The starting design was a 116-residue nanobody (VHH) set against a mostly helical, acidic patch of a DNA transformation protein from Gammaproteobacteria.

Target: MSANQFANSLHDVFSTFGPIHLKRMFGGHGVFSQGKMFALVVSDQLYIKVDAGMKQALEERGYSPFTYVRQGKTIALSYMEAPEEIYDDPDDACDWARQAYAAALAGK

Starting nanobody: QLQLVESGGGLVQAGGSMRLSCAASGTISGYVMGWHRQAPGKQRELVAKISSRGTKYDDSVKGRFTISRDNTKNTVYLQMNSLKVEDTAVYYCAAFPRKPSGTTYWGQGTQVTVSS

Numbering is sequential along each chain, not by an antibody scheme. All structures and outcomes here were computed, and none was measured in an assay.

In the binder's CDR3, F96 and P97 met the target around E60 and R61, R98 and K99 paired with the target's aspartates, and P100 lay against the helix carrying the target's W96. In CDR2, K49 hydrogen-bonded to the target's Y63 and R61 backbone, while S51 and R53 sat by the target's E84. Framework residue H36 hydrogen-bonded to the backbone of the target's E60. Each mutant was built on the template, the best design up to that point.

## Mutant 1: R98E and K99W

R98E and K99W replaced two CDR3 residues that formed salt bridges, R98 with the target's D88 and D92, and K99 with its D92 and D95. Once both edits were made, the predicted interaction was severely undermined. No reliable pose emerged. Losing two positive charges and adding a negative one probably suited this acidic patch poorly, though neither edit was isolated.

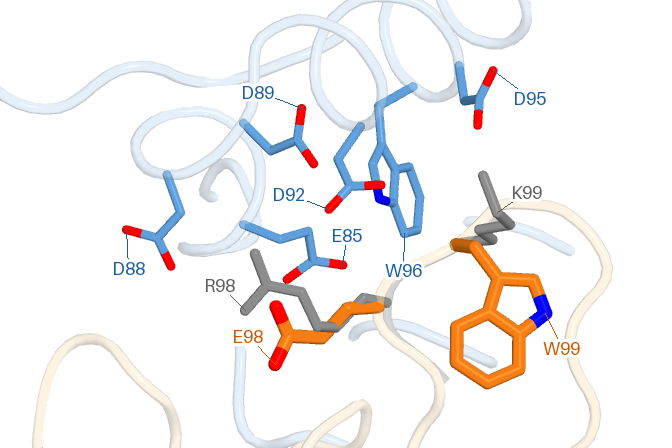
R98E and K99W, overlaid on the template's pose, with old side chains gray, new ones orange and target residues, including D88, D92 and D95, blue. The close-ups each come from a single predicted structure, whose polar contacts are dashed; the text counts only contacts that most of the models share.

## Mutant 2: F96T

F96T removed a CDR3 ring that rested on the target's E60 and R61. The variant's engagement with the target likely faded sharply. It could not be placed with confidence, perhaps because threonine is too small to cover those long side chains.

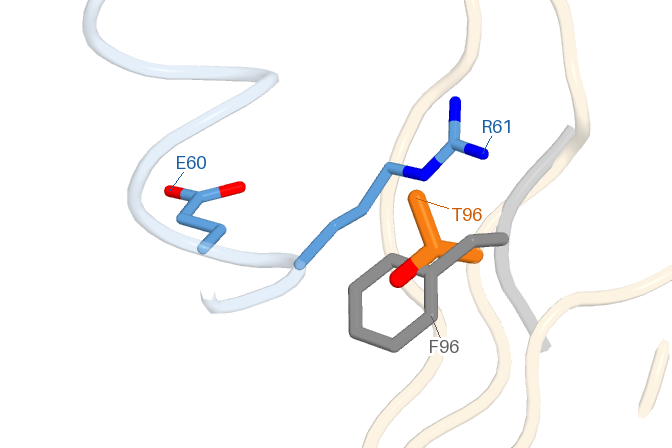
F96T beside the target's E60 and R61.

## Mutant 3: R53N and P100N

R53N changed a CDR2 arginine that touched the target's E84 and paired with its D88, while P100N changed the proline against its D95, W96 and Q99. The model suggested that the pair left affinity far lower than before. With no dependable pose, the cause could have been lost reach at 53, lost rigidity at 100, or both.

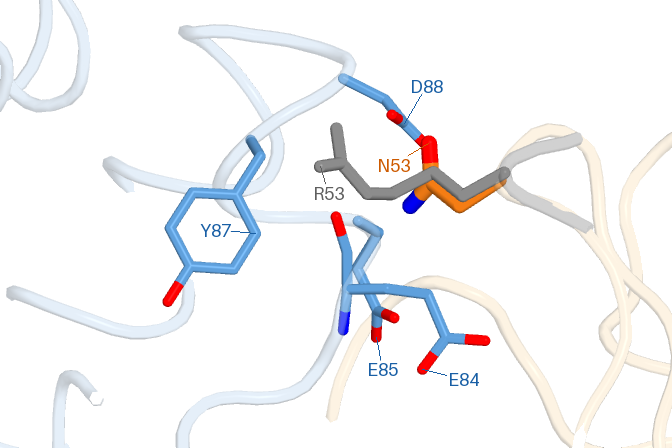
R53N, overlaid on the template's pose, near the target's E84, E85 and D88.

## Mutant 4: R53Y

R53Y put an aromatic ring in place of the arginine by the target's E84 and D88. With the edit made, the predicted interaction was roughly preserved, and the template stayed unchanged. Y53 lay against the target's E84, E85 and D88, so broader packing may have offset the lost salt bridge.

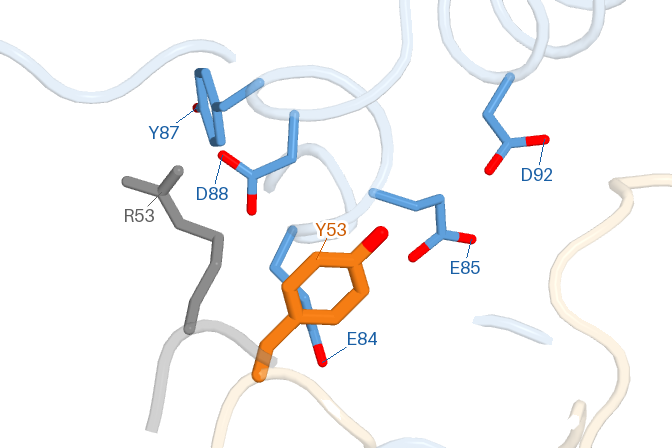
R53Y among the target's E84, E85 and D88.

## Mutant 5: S101L

S101L enlarged a CDR3 serine that only grazed the target's Q99. This variant's engagement likely intensified, and it became the template. L101 packed against that glutamine, its longer nonpolar side chain probably covering surface that serine could scarcely reach.

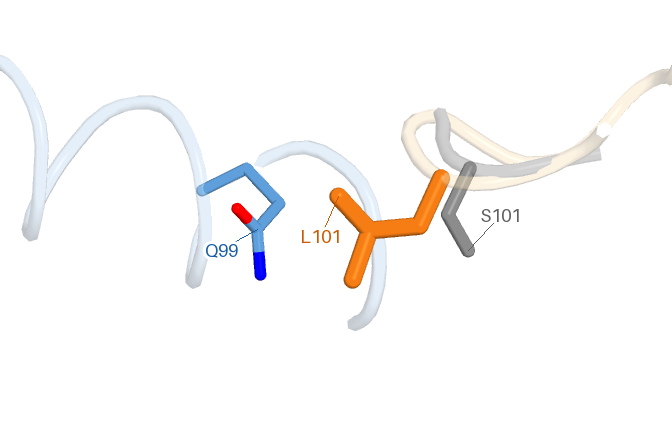
S101L next to the target's Q99.

## Mutant 6: S52Q and R53Y

S52Q altered a CDR2 serine that brushed the target's D88, and R53Y again replaced the arginine on its E84 and D88. The model suggested that the two left affinity higher than before, and both were carried forward. Q52 still made little contact, while Y53 packed against the target's E84, E85 and D88 and hydrogen-bonded to D88. The binder's S51 lost its hydrogen bond to the target's E84, and R98 its salt bridge to the target's D88. The new tyrosine bond may have helped, but R53Y alone had been neutral on the earlier template, so the credit belonged to the pair.

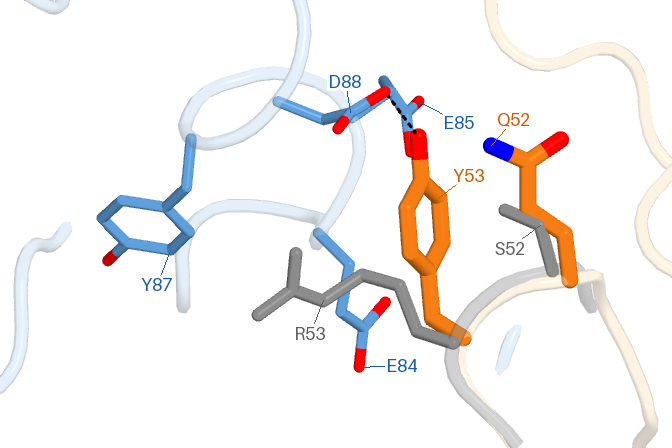
S52Q and R53Y by the target's E84, E85 and D88.

## Mutant 7: F96K

F96K swapped the ring on the target's E60 and R61 for lysine. Once it was made, the computed interaction was greatly weakened. No trustworthy pose was found. Taken with F96T, this suggested a need for a broad nonpolar face, and the target's R61 may also have repelled lysine.

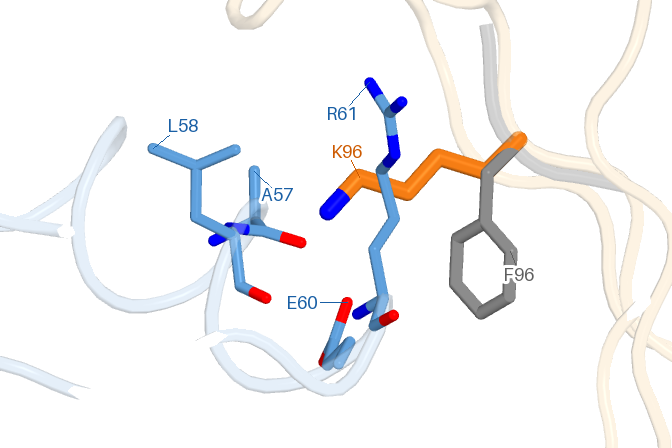
F96K, overlaid on the template's pose, near the target's E60 and R61.

## Mutant 8: L101F

L101F replaced the leucine resting on the target's Q99. The variant's engagement likely faded. F101 touched the target's D95 instead, suggesting that the rigid ring could not settle where leucine had.

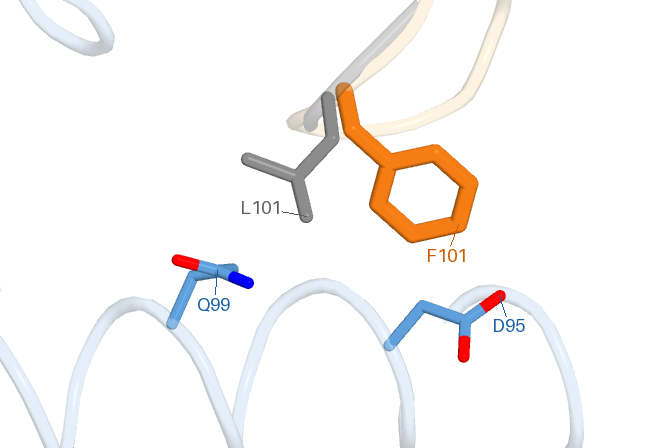
L101F with the target's D95 and Q99.

## Mutant 9: P100S

P100S exchanged the proline against the target's D95, W96 and Q99 for serine. The model put affinity far lower than before. S100 still touched the latter two and hydrogen-bonded to the target's D95 through both backbone and side chain, but the binder's K99 lost its salt bridge to that aspartate. New contacts from P97 to the target's R61 and from R98 to its D92 did not compensate. Proline had probably held CDR3 in a favorable shape.

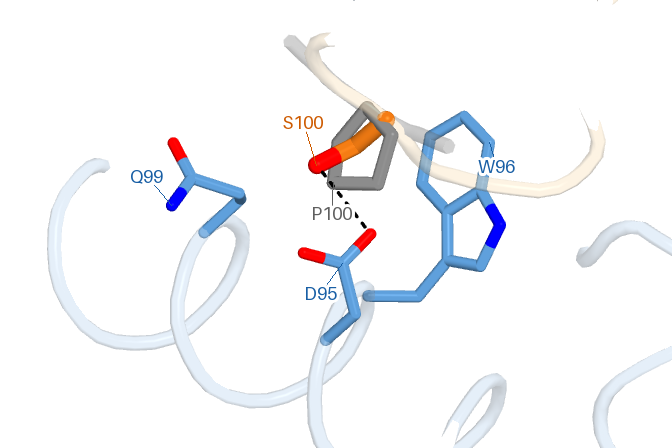
P100S against the target's D95, W96 and Q99.

## Mutant 10: V32I

V32I lengthened a CDR1 valine that hardly reached the target's R61. After the edit, the predicted interaction remained about as in the template, which kept valine. I32 packed against that arginine and the binder's R98 gained a salt bridge to the target's D92, so the contacts did not explain the lack of gain.

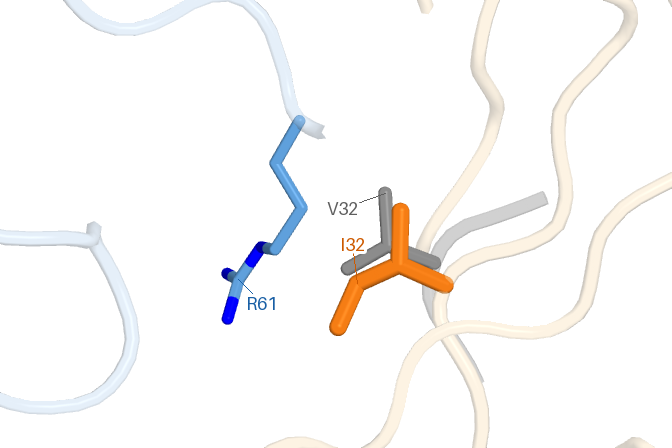
V32I beside the target's R61.

## Mutant 11: R98Y

R98Y replaced an arginine that now had no salt bridges, but lay on the target's E85 and hydrogen-bonded through its own backbone to the target's W96. The variant's engagement likely intensified, and it became the template. Y98 kept both contacts, leaving the reason unclear, though a less flexible side chain may have packed more readily.

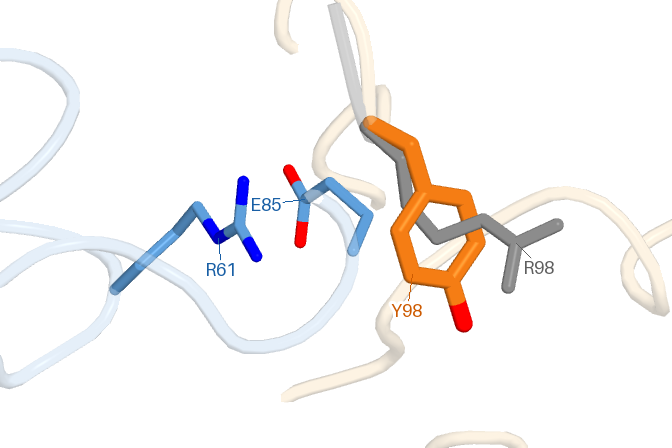
R98Y near the target's R61 and E85.

## Mutant 12: K99Y and L101S

K99Y replaced the lysine paired with the target's D92 and D95, and L101S restored serine in place of the leucine on its Q99. The model suggested that these edits left affinity much lower. Y99 only skimmed the target's D95 and W96, and S101 scarcely met its Q99. The lost salt bridges and the reversal of an earlier gain probably both contributed.

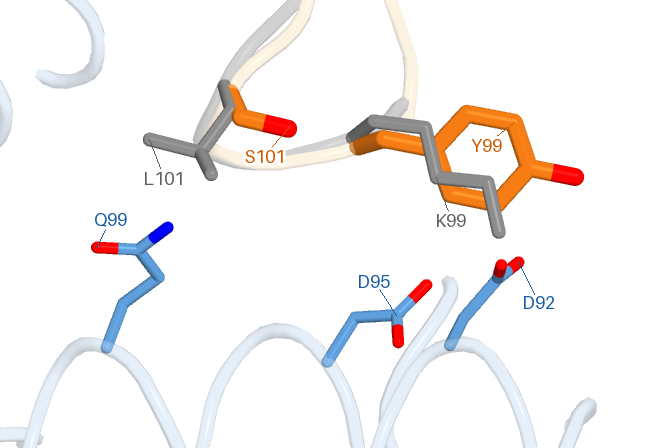
K99Y and L101S with the target's D92, D95 and Q99.

## Mutant 13: Y53V and P100M

Y53V shortened the tyrosine across the target's E84, E85 and D88, while P100M replaced the proline on its D95, W96 and Q99. Once both were made, the predicted interaction was badly undermined. V53 touched only the target's E85, and M100 traded the target's D95 for its M54 and A57. The binder's S51 gained a hydrogen bond to the target's E85, and P97 packed against its R61. Reduced coverage at 53, a looser CDR3, or both may have outweighed these additions.

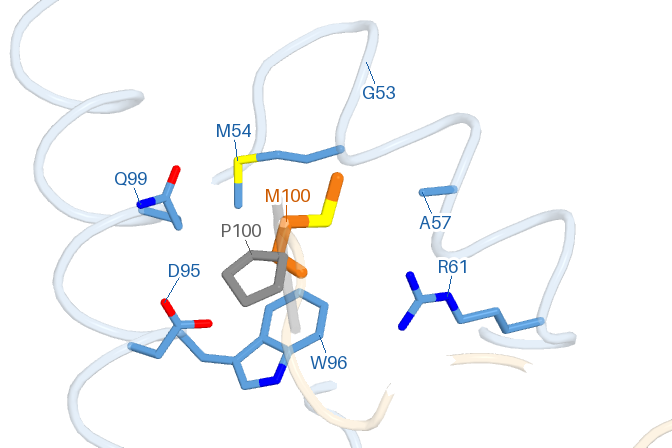
P100M among the target's M54, A57, D95, W96 and Q99.

## Mutant 14: Y98A

Y98A trimmed the tyrosine contacting the target's E85 and W96. This variant's engagement likely fell steeply. A98 still touched the glutamate but lost the backbone hydrogen bond to the tryptophan, and the binder's Y53 lost its bond to the target's D88. Bulk at 98 may have braced both loops.

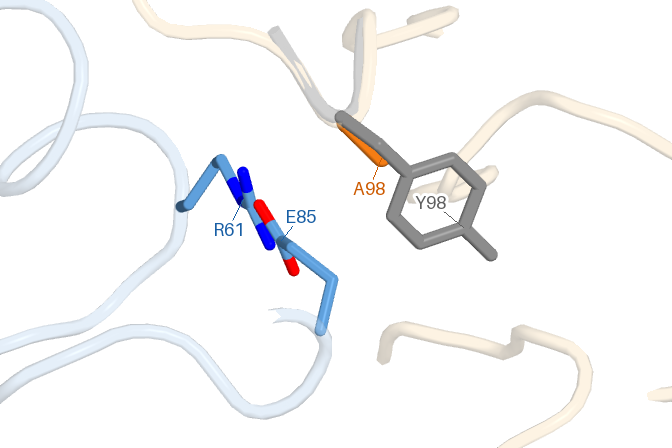
Y98A near the target's R61 and E85.

## Mutant 15: P100V

P100V substituted valine for the proline against the target's D95, W96 and Q99. The model suggested that it left affinity lower than before. V100 kept all three contacts and added the target's M54, so the loss more plausibly reflected proline's backbone constraint than missing contacts.

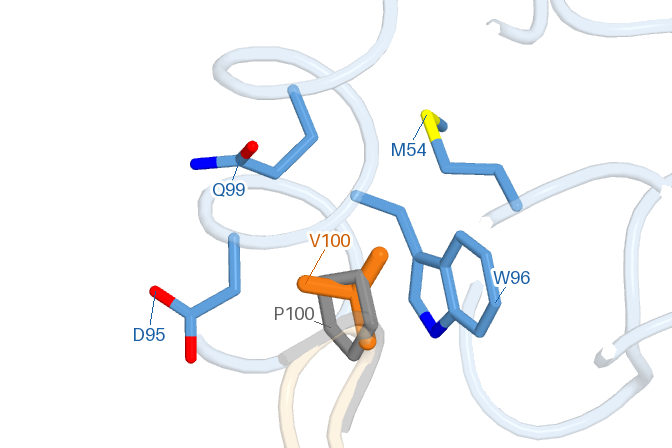
P100V with the target's M54, D95, W96 and Q99.

## Mutant 16: Y98L

Y98L put leucine in place of the tyrosine at the target's E85 and W96. With this edit made, the predicted interaction was essentially preserved, and the template kept tyrosine. L98 retained both the packing and the backbone hydrogen bond, suggesting that uncharged bulk mattered more than aromaticity.

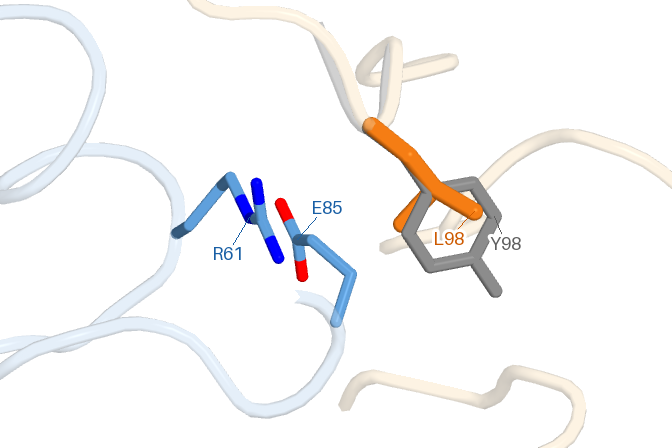
Y98L beside the target's R61 and E85.

## The final design

The best design was mutant 11, which carried S52Q, R53Y, R98Y and S101L. It had a confidently modelled interface and was predicted to bind far better than the starting nanobody.

Final nanobody: QLQLVESGGGLVQAGGSMRLSCAASGTISGYVMGWHRQAPGKQRELVAKISQYGTKYDDSVKGRFTISRDNTKNTVYLQMNSLKVEDTAVYYCAAFPYKPLGTTYWGQGTQVTVSS

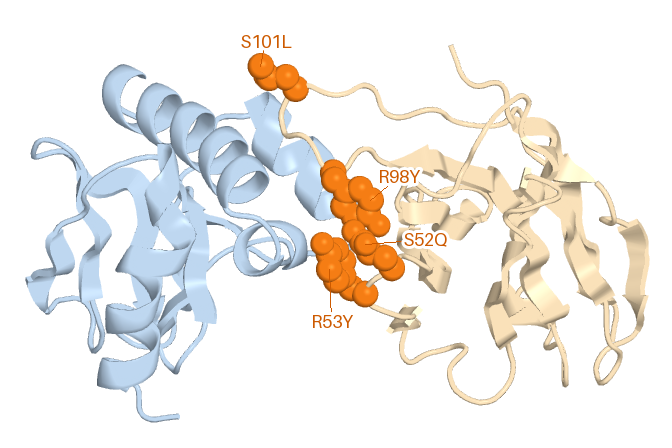
The whole final complex, with the target pale blue, the binder pale orange and side chains that differ from the start shown as orange spheres.

## What the predictions favored

The predictions favored an interface carried by the binder's CDR3: phenylalanine at 96 over the target's E60 and R61, a bulky uncharged tyrosine or leucine at 98 by its E85, lysine at 99 paired with its D92 and D95, proline at 100 against its W96, and leucine at 101 on its Q99. In CDR2, they favored tyrosine at 53 across the target's E84, E85 and D88, together with glutamine at 52.

Although the patch was acidic, the binder's arginines at 53 and 98 could give way to large neutral side chains. K99 looked worth keeping, though it was never edited alone. The changes to avoid were a small polar or charged residue at 96, a very small one at 98, serine or phenylalanine at 101, and every tested replacement of P100, even those that added contacts.